Mutating a nanobody against holo-[acyl-carrier-protein] synthase

The nanobody covers a mostly helical surface of holo-[acyl-carrier-protein] synthase from the PVC group, where aromatic and aliphatic side chains lie among arginines and a lysine, beside a short stretch of strand. All structures and outcomes here are computed, and none comes from an experiment.

Target sequence: MKGRGIRGIGIDLVENDRMEAVIERWGARFKDKVFSPAEQAYCDSKGFPAQHYAGRFAIKEAVTKALGTGMGPLVAWRDIEVERDENTGAPSVRLSPRVRRMIGSGEILVSLSHTRRYAVAQALWIAPASRQRGGSRN

Starting nanobody: QVQLAESGGGLVQPGGSLRLSCSASGGTGSILEMGWYRQAPGKQRELVASIDPLDPTDTNYADSVKGRFTISRDNVEKRVYLEMNNLKPEDTAVYYCNAYTTIGDYWGQGTQVTVSS

Here is the predicted structure of the unmutated complex.
């Protein structure tokens, strides 16, 4: 466990009002491309859905920056699912099989913070340990 | 820091055609929407057409250009086009490429389109 290196880092900043405007303009077609049904159900249940959509968008962007790929043919929006720890409220990501294969037994750690106007997310790509049991979830 | 580069403007006769091009670089993955705006002398800048960066079939047009102008994008590159057909003198304006991002708006320097006999 000790000595695991950071392979990449990403950060992304999203204005909540800008996310709201895009969702209003493009509707379900935009939401369905970026967010899973579970992610949409969570965000839509909140008093200010745009804040939660902005947070998940920022996390996904930060992850692709940490991987060095950006969003595109290697990593698509739906390859990254944002989950929430029920006890702590902390975000985590579940990766599709193809992105999991890209990083092997490595890990993606994320963090998220909000104000009324902004969402900011950070992602770290942690290298596999040389002799560690798999830490990934499938 | 998205950078936008426009091309394709010029002088044409009424009824003519032009194709504008805009390429985006830097800040990739932050763009939520791309589009074309225009501004004629003494008038406010107005939306001409916009396209969802994730779905090329999701487009929006000003009523004054529907059926004559087509916005599209290159699947391979971050490039957006405006195909302008059956041009009229009232289409004369400076045309600006716009990228609406998660943290701000970015604009090209503009390209002049002049429709005159």
């Amino acid at each position: 466990m000790k000595g695991r290196g950071i392979r990449g880092i990403g950060i992304d900043l999203v204005e909540n009002d800008r996310m709201e405007a895009v969702i209003e303009r493009w509707g379900a077609r935009f939401k369905d491309k970026v967010f899973s049904p579970a992610e949409q159900a969570y965000c839509d249940s909140k008093g200010f859905p745009a804040q939660h959509y902005a947070g998940r968008f920022a996390i996904k962007e930060a992850v692709t920056k940490a991987l060095g790929t950006g969003m595109g043919p290697l990593v698509a929006w739906r390859d990254i699912e944002v989950e929430r720890d029920e006890n702590t409220g902390a975000p985590s990501v579940r990766l599709s099989p193809r992105v999991r294969r890209m990083i092997g037994s490595g890990e993606i750690l994320v963090s998220l913070s909000h104000t009324r106007r902004y969402a900011v997310a950070q992602a770290l790509w942690i290298a596999p340990a040389s002799r560690q049991r798999g830490g990934s979830r499938n | 820091q998205v950078q936008l580069a426009e091309s394709g403007g010029g002088l044409v006769q009424p009824g003519g055609s032009l194709r504008l091009s805009c390429s985006a670089s830097g800040g990739t993955g932050s763009i939520l929407e791309m589009g074309w705006y225009r501004q004629a002398p003494g008038k406010q800048r107005e939306l001409v057409a916009s396209i969802d960066p994730l779905d090329p079939t999701d487009t929006n047009y000003a009523d004054s250009v529907k059926g004559r102008f087509t916005i599209s994008r290159d699947n391979v590159e971050k490039r957006v086009y405006l195909e302008m057909n059956n041009l009229k003198p009232e289409d004369t304006a400076v045309y600006y490429c716009n990228a609406y991002t998660t943290i701000g708006d970015y604009w090209g320097q503009g390209t002049q389109v002049t429709v005159s006999s």

Residues are numbered sequentially along each chain, not by an antibody scheme, and belong to the nanobody unless marked as the target's. Each round mutates the template, meaning the best design so far.

1. What does D58W/T101Y do to the starting nanobody? Result: It is predicted to bind far more weakly. D58 in CDR2 rests against target W26 and forms salt bridges with target R29 and K33, while T101 in CDR3 only grazes target R18. The variant cannot be placed reliably. Losing an acid beside two basic residues is a plausible cost, but either new ring could also be responsible.

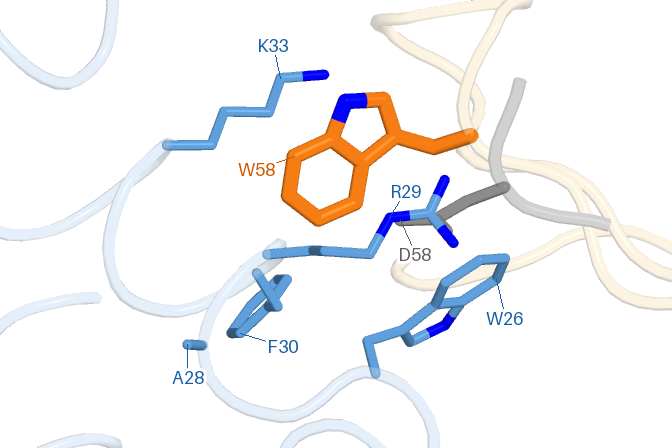
D58W near target W26, R29 and K33, with the old side chain gray, the new one orange and target residues blue. Dashes in these pictures mark polar contacts in a single prediction; the description keeps to bonds found in a majority of the models.

2. How does E33L/Y100A fare? Result: The pair is expected to hurt. E33 in CDR1 lies against target R25 and W26, pairing its charge with the arginine, and Y100 in CDR3 contacts target R18 and V22. No dependable binding geometry emerges. Leucine cannot make the salt bridge and alanine lacks the ring, so either loss may matter.

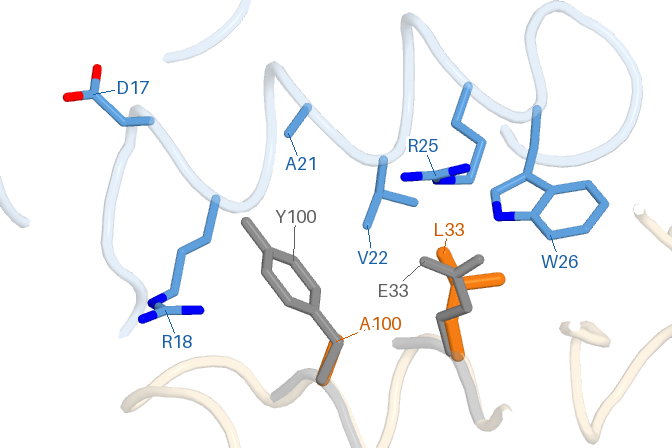
E33L/Y100A laid onto the template's pose, near target R18, V22, R25 and W26.

3. What follows from L54Y/D105W? Result: The calculation strongly disfavors it. L54 in CDR2 sits against target F30 and W77, and D105 in CDR3 forms a salt bridge with target R18. The variant's position is uncertain, so crowding at 54 and the missing charge at 105 remain only possible explanations.

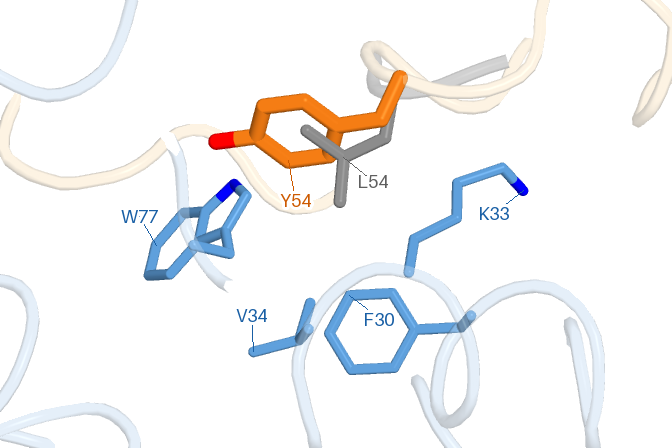
L54Y laid onto the template's pose, near target F30, K33, V34 and W77.

4. Does T102L help or hurt? Result: The variant is expected to be a weaker binder, and the starting design remains the template. T102 contacts target V14 and F57 and hydrogen-bonds to the backbone of target L13 and E15. Leucine is longer and has no hydroxyl, which may suit this spot poorly, though there is no trustworthy pose to confirm it.

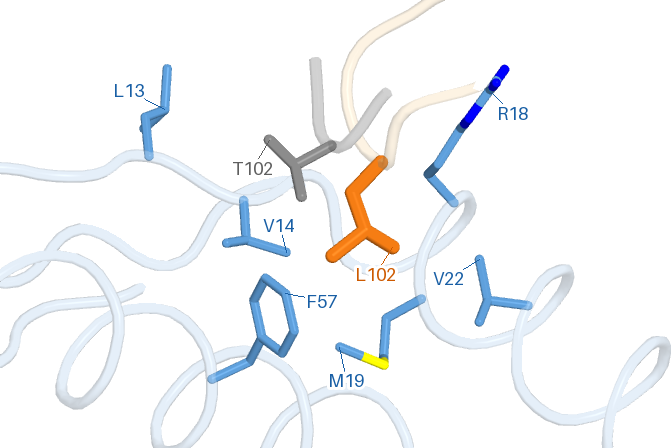
T102L among target L13, V14, V22 and F57.

5. What is the effect of S30L/I103T? Result: It is predicted to bind more tightly and becomes the template. S30 in CDR1 only brushes target D12 and E61, whereas L30 settles against target F30 and K33. Position 103 gives up target L13 for a faint contact with target R18. The nanobody shifts: G29 gains a backbone hydrogen bond to target E61, and L32 gains one to target W26, packing there instead of on target F57. E33 loses its contact with target W26, and L54 with target W77. Burying the new leucine plausibly helps, but neither mutation is tested alone.

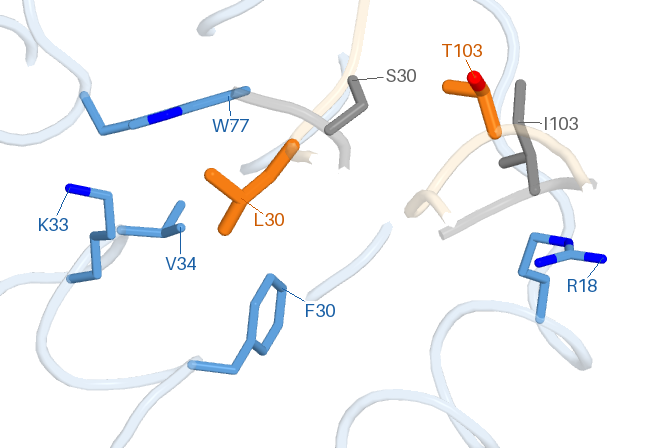
S30L/I103T near target R18, F30 and K33, with the old binder laid onto the new pose.

6. How does M34N/T102V compare with this template? Result: It is superior by the score, and both mutations carry forward. Position 34 has no lasting target contact before or after. In the shifted pose, T102 faces target V22, F30 and F57; valine keeps these contacts and adds a backbone hydrogen bond to target R18. L30 reaches target W77, while G29 loses its bond to target E61 and L54 leaves target K33. Valine offers threonine's shape without the hydroxyl, which probably suits this nonpolar patch, although M34N may contribute.

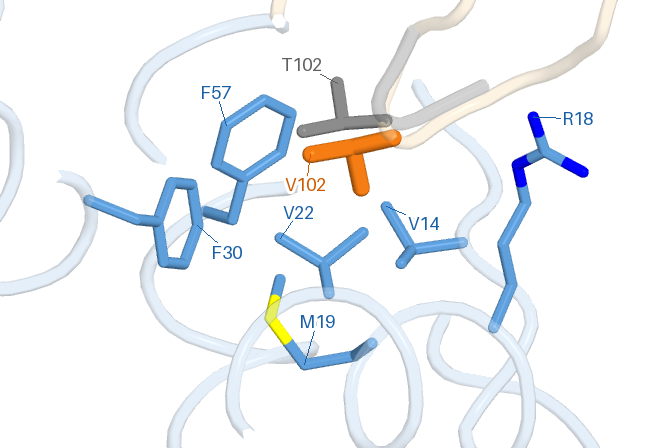
T102V among target R18, V22, F30 and F57.

7. What happens with G104I? Result: Predicted binding is about the same, so the template stays. Both residues make a backbone hydrogen bond to target R18, and the added side chain finds no new partner. This CDR3 position appears to work through its main chain.

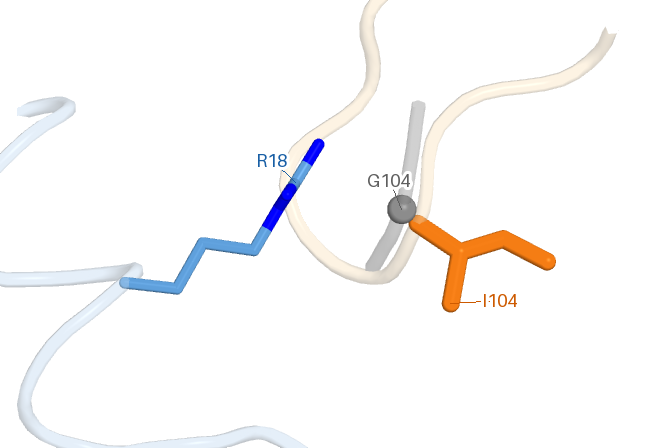
G104I beside target R18.

8. Where does E33L/L54I stand? Result: It is expected to be a much weaker binder. In the template, E33 pairs with target R25 and L54 leans on target R29; the variant finds no convincing placement. Both pairs containing E33L fare poorly, which hints that the salt bridge matters, but the changed branching at 54 could also be costly.

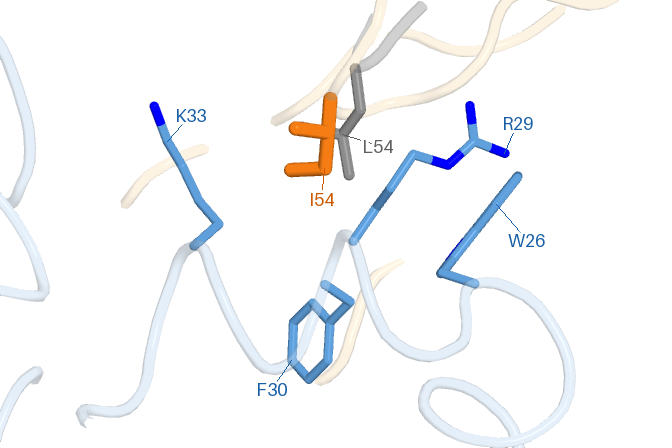
L54I near target W26, R29, F30 and K33.

9. What does L32F/Y100R do? Result: It is far inferior by the score. L32 contacts target V22 and W26, with a backbone hydrogen bond to the latter, and Y100 lies against target R18 and W26. The new contacts cannot be assigned with confidence. Phenylalanine may be too bulky, and arginine would bring positive charge near target R18.

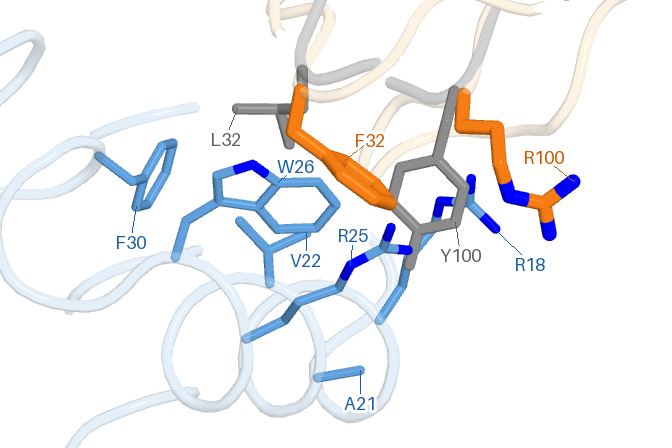
L32F/Y100R laid onto the template's pose, near target R18, V22, R25 and W26.

10. How is G29A/L30I judged? Result: It is disfavored by the calculation. G29 skims target E61, M71 and W77, and alanine skims only the first. I30 retains leucine's contacts with target F30, K33 and W77 and adds target F57. T28 gains a hydrogen bond to target E61 and a contact with target G70, while L54 moves from target R29 to K33. These contacts do not explain the decline.

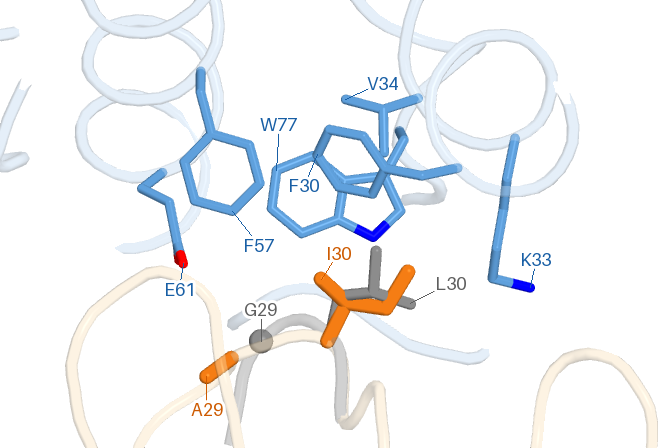
G29A/L30I near target F30, K33, F57, E61 and W77.

11. What about G29A/G104A? Result: It is expected to make little difference and is not kept. A29 again scarcely reaches target E61, and A104 preserves the backbone bond to target R18. Since G29A is tolerated here, L30I is the likelier cause in round 10, though it is not isolated.

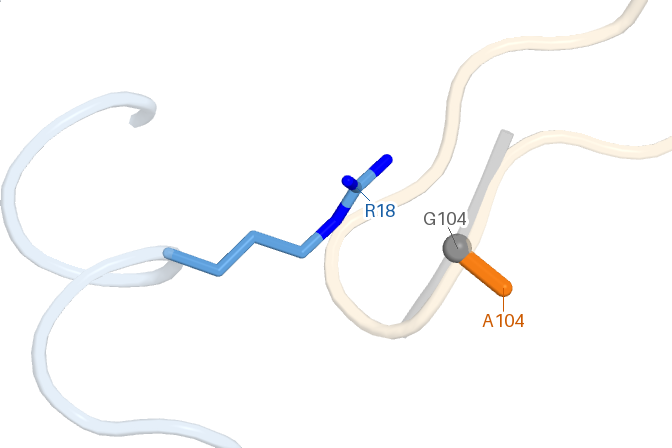
G104A beside target R18.

12. What comes of P53V? Result: The calculation favors it, and it joins the template. Neither proline nor valine holds a steady contact with the target, but the neighbors change. D52 now packs against target W26, and L54 against target W26 and F30, while L32 loses its backbone bond to target W26. Removing proline's backbone constraint may let CDR2 settle closer to these rings.

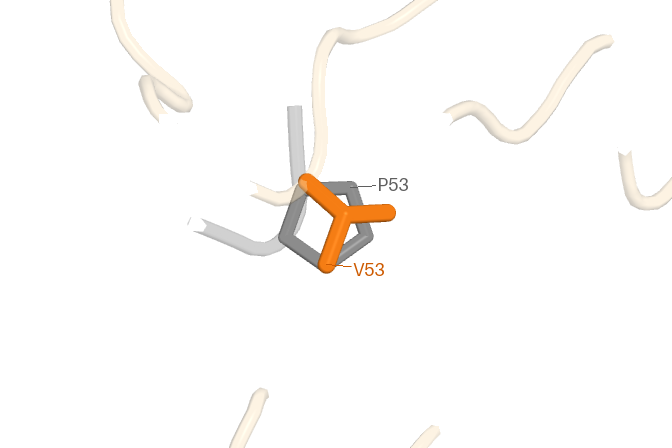
P53V, with no target residue near enough to be drawn.

13. How does L30F perform? Result: It is about level by the score, so leucine stays. The new ring keeps the contacts with target F30, K33 and W77 and also reaches target V34 and F57. The patch apparently has room for a larger hydrophobic group, yet touching more residues brings no predicted gain.

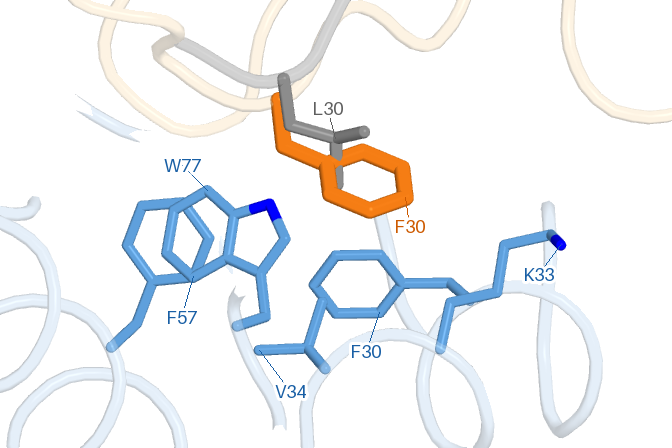
L30F among target F30, K33, V34, F57 and W77.

14. Does D52Y help or hurt? Result: It is expected to hurt greatly. D52 packs against and hydrogen-bonds to target W26, and forms a salt bridge with target R29. Tyrosine touches both but makes neither polar interaction. L54 also loses target W26 and R29, and L30 loses target K33. Although D58 picks up a salt bridge to target R29, that apparently cannot replace a small acid at 52.

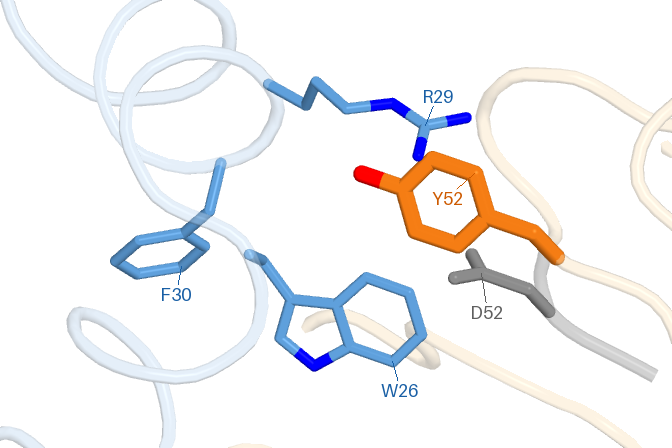
D52Y near target W26, R29 and F30.

15. What is the outcome of L54I/Y100H? Result: The variant is predicted to bind much more weakly. I54 keeps target R29, F30 and K33 but loses target W26, whereas H100 keeps target W26 but loses target R18. G29 regains its backbone bond to target E61. Isoleucine's different branching and histidine's smaller ring may each cover the surface less well, and their effects cannot be separated.

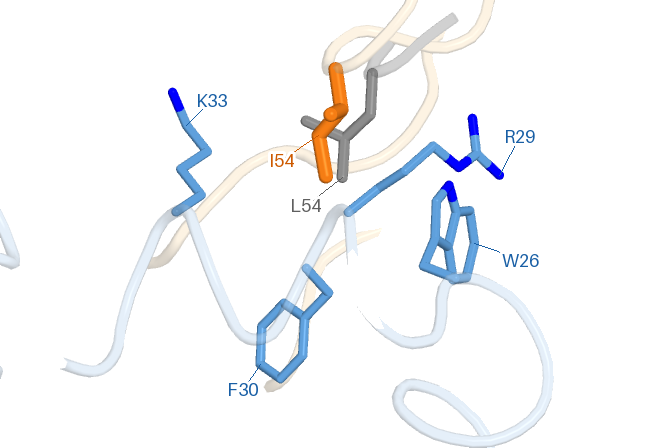
L54I beside target W26, R29, F30 and K33.

16. How does D52K/Y100F compare with the template? Result: It is strongly disfavored by the calculation. K52 gives up aspartate's interactions with target W26 and R29 and puts a positive charge near target R25, while L30 loses target K33. F100 retains tyrosine's contacts with target R18 and W26. The charge reversal is therefore the likelier cause, although a cost from Y100F is not excluded.

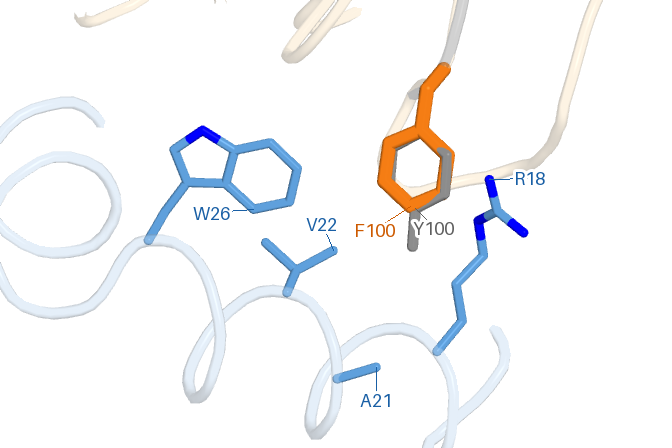
Y100F near target R18, A21, V22 and W26.

The best design is the template from round 12, S30L/M34N/P53V/T102V/I103T. It is predicted to bind far more tightly than the starting nanobody, and its interface is modelled with confidence.

Final nanobody: QVQLAESGGGLVQPGGSLRLSCSASGGTGLILENGWYRQAPGKQRELVASIDVLDPTDTNYADSVKGRFTISRDNVEKRVYLEMNNLKPEDTAVYYCNAYTVTGDYWGQGTQVTVSS

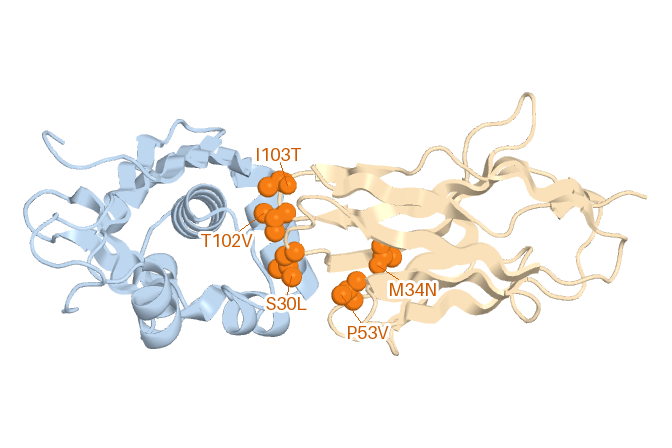
The final complex, with the target pale blue, the binder pale orange and the side chains that differ from the start as orange spheres.

The predictions favor a binder that covers this target's nonpolar surface and meets its arginines with acids. Medium-sized aliphatic side chains supply much of the packing: L30 on target F30, K33 and W77; L32 on target V22 and W26; L54 on target W26, R29, F30 and K33; and V102 on target V22, F30 and F57. Phenylalanine serves about equally at 30, and Y100 lays a ring against target R18 and W26.

Among the acids, E33 pairs with target R25, D52 and D55 with target R29, and D105 with target R18. That arginine also takes backbone hydrogen bonds from positions 101, 102 and 104, the last of which tolerates different side chains. Valine is favored over proline at 53, probably through its effect on the loop.

The clearest thing to avoid is a bulky or basic replacement for D52. Evidence from paired mutations also argues against removing the acids at 33 and 105, putting isoleucine at 30 or 54, adding a ring at 32 or 54, and making position 100 smaller or positively charged.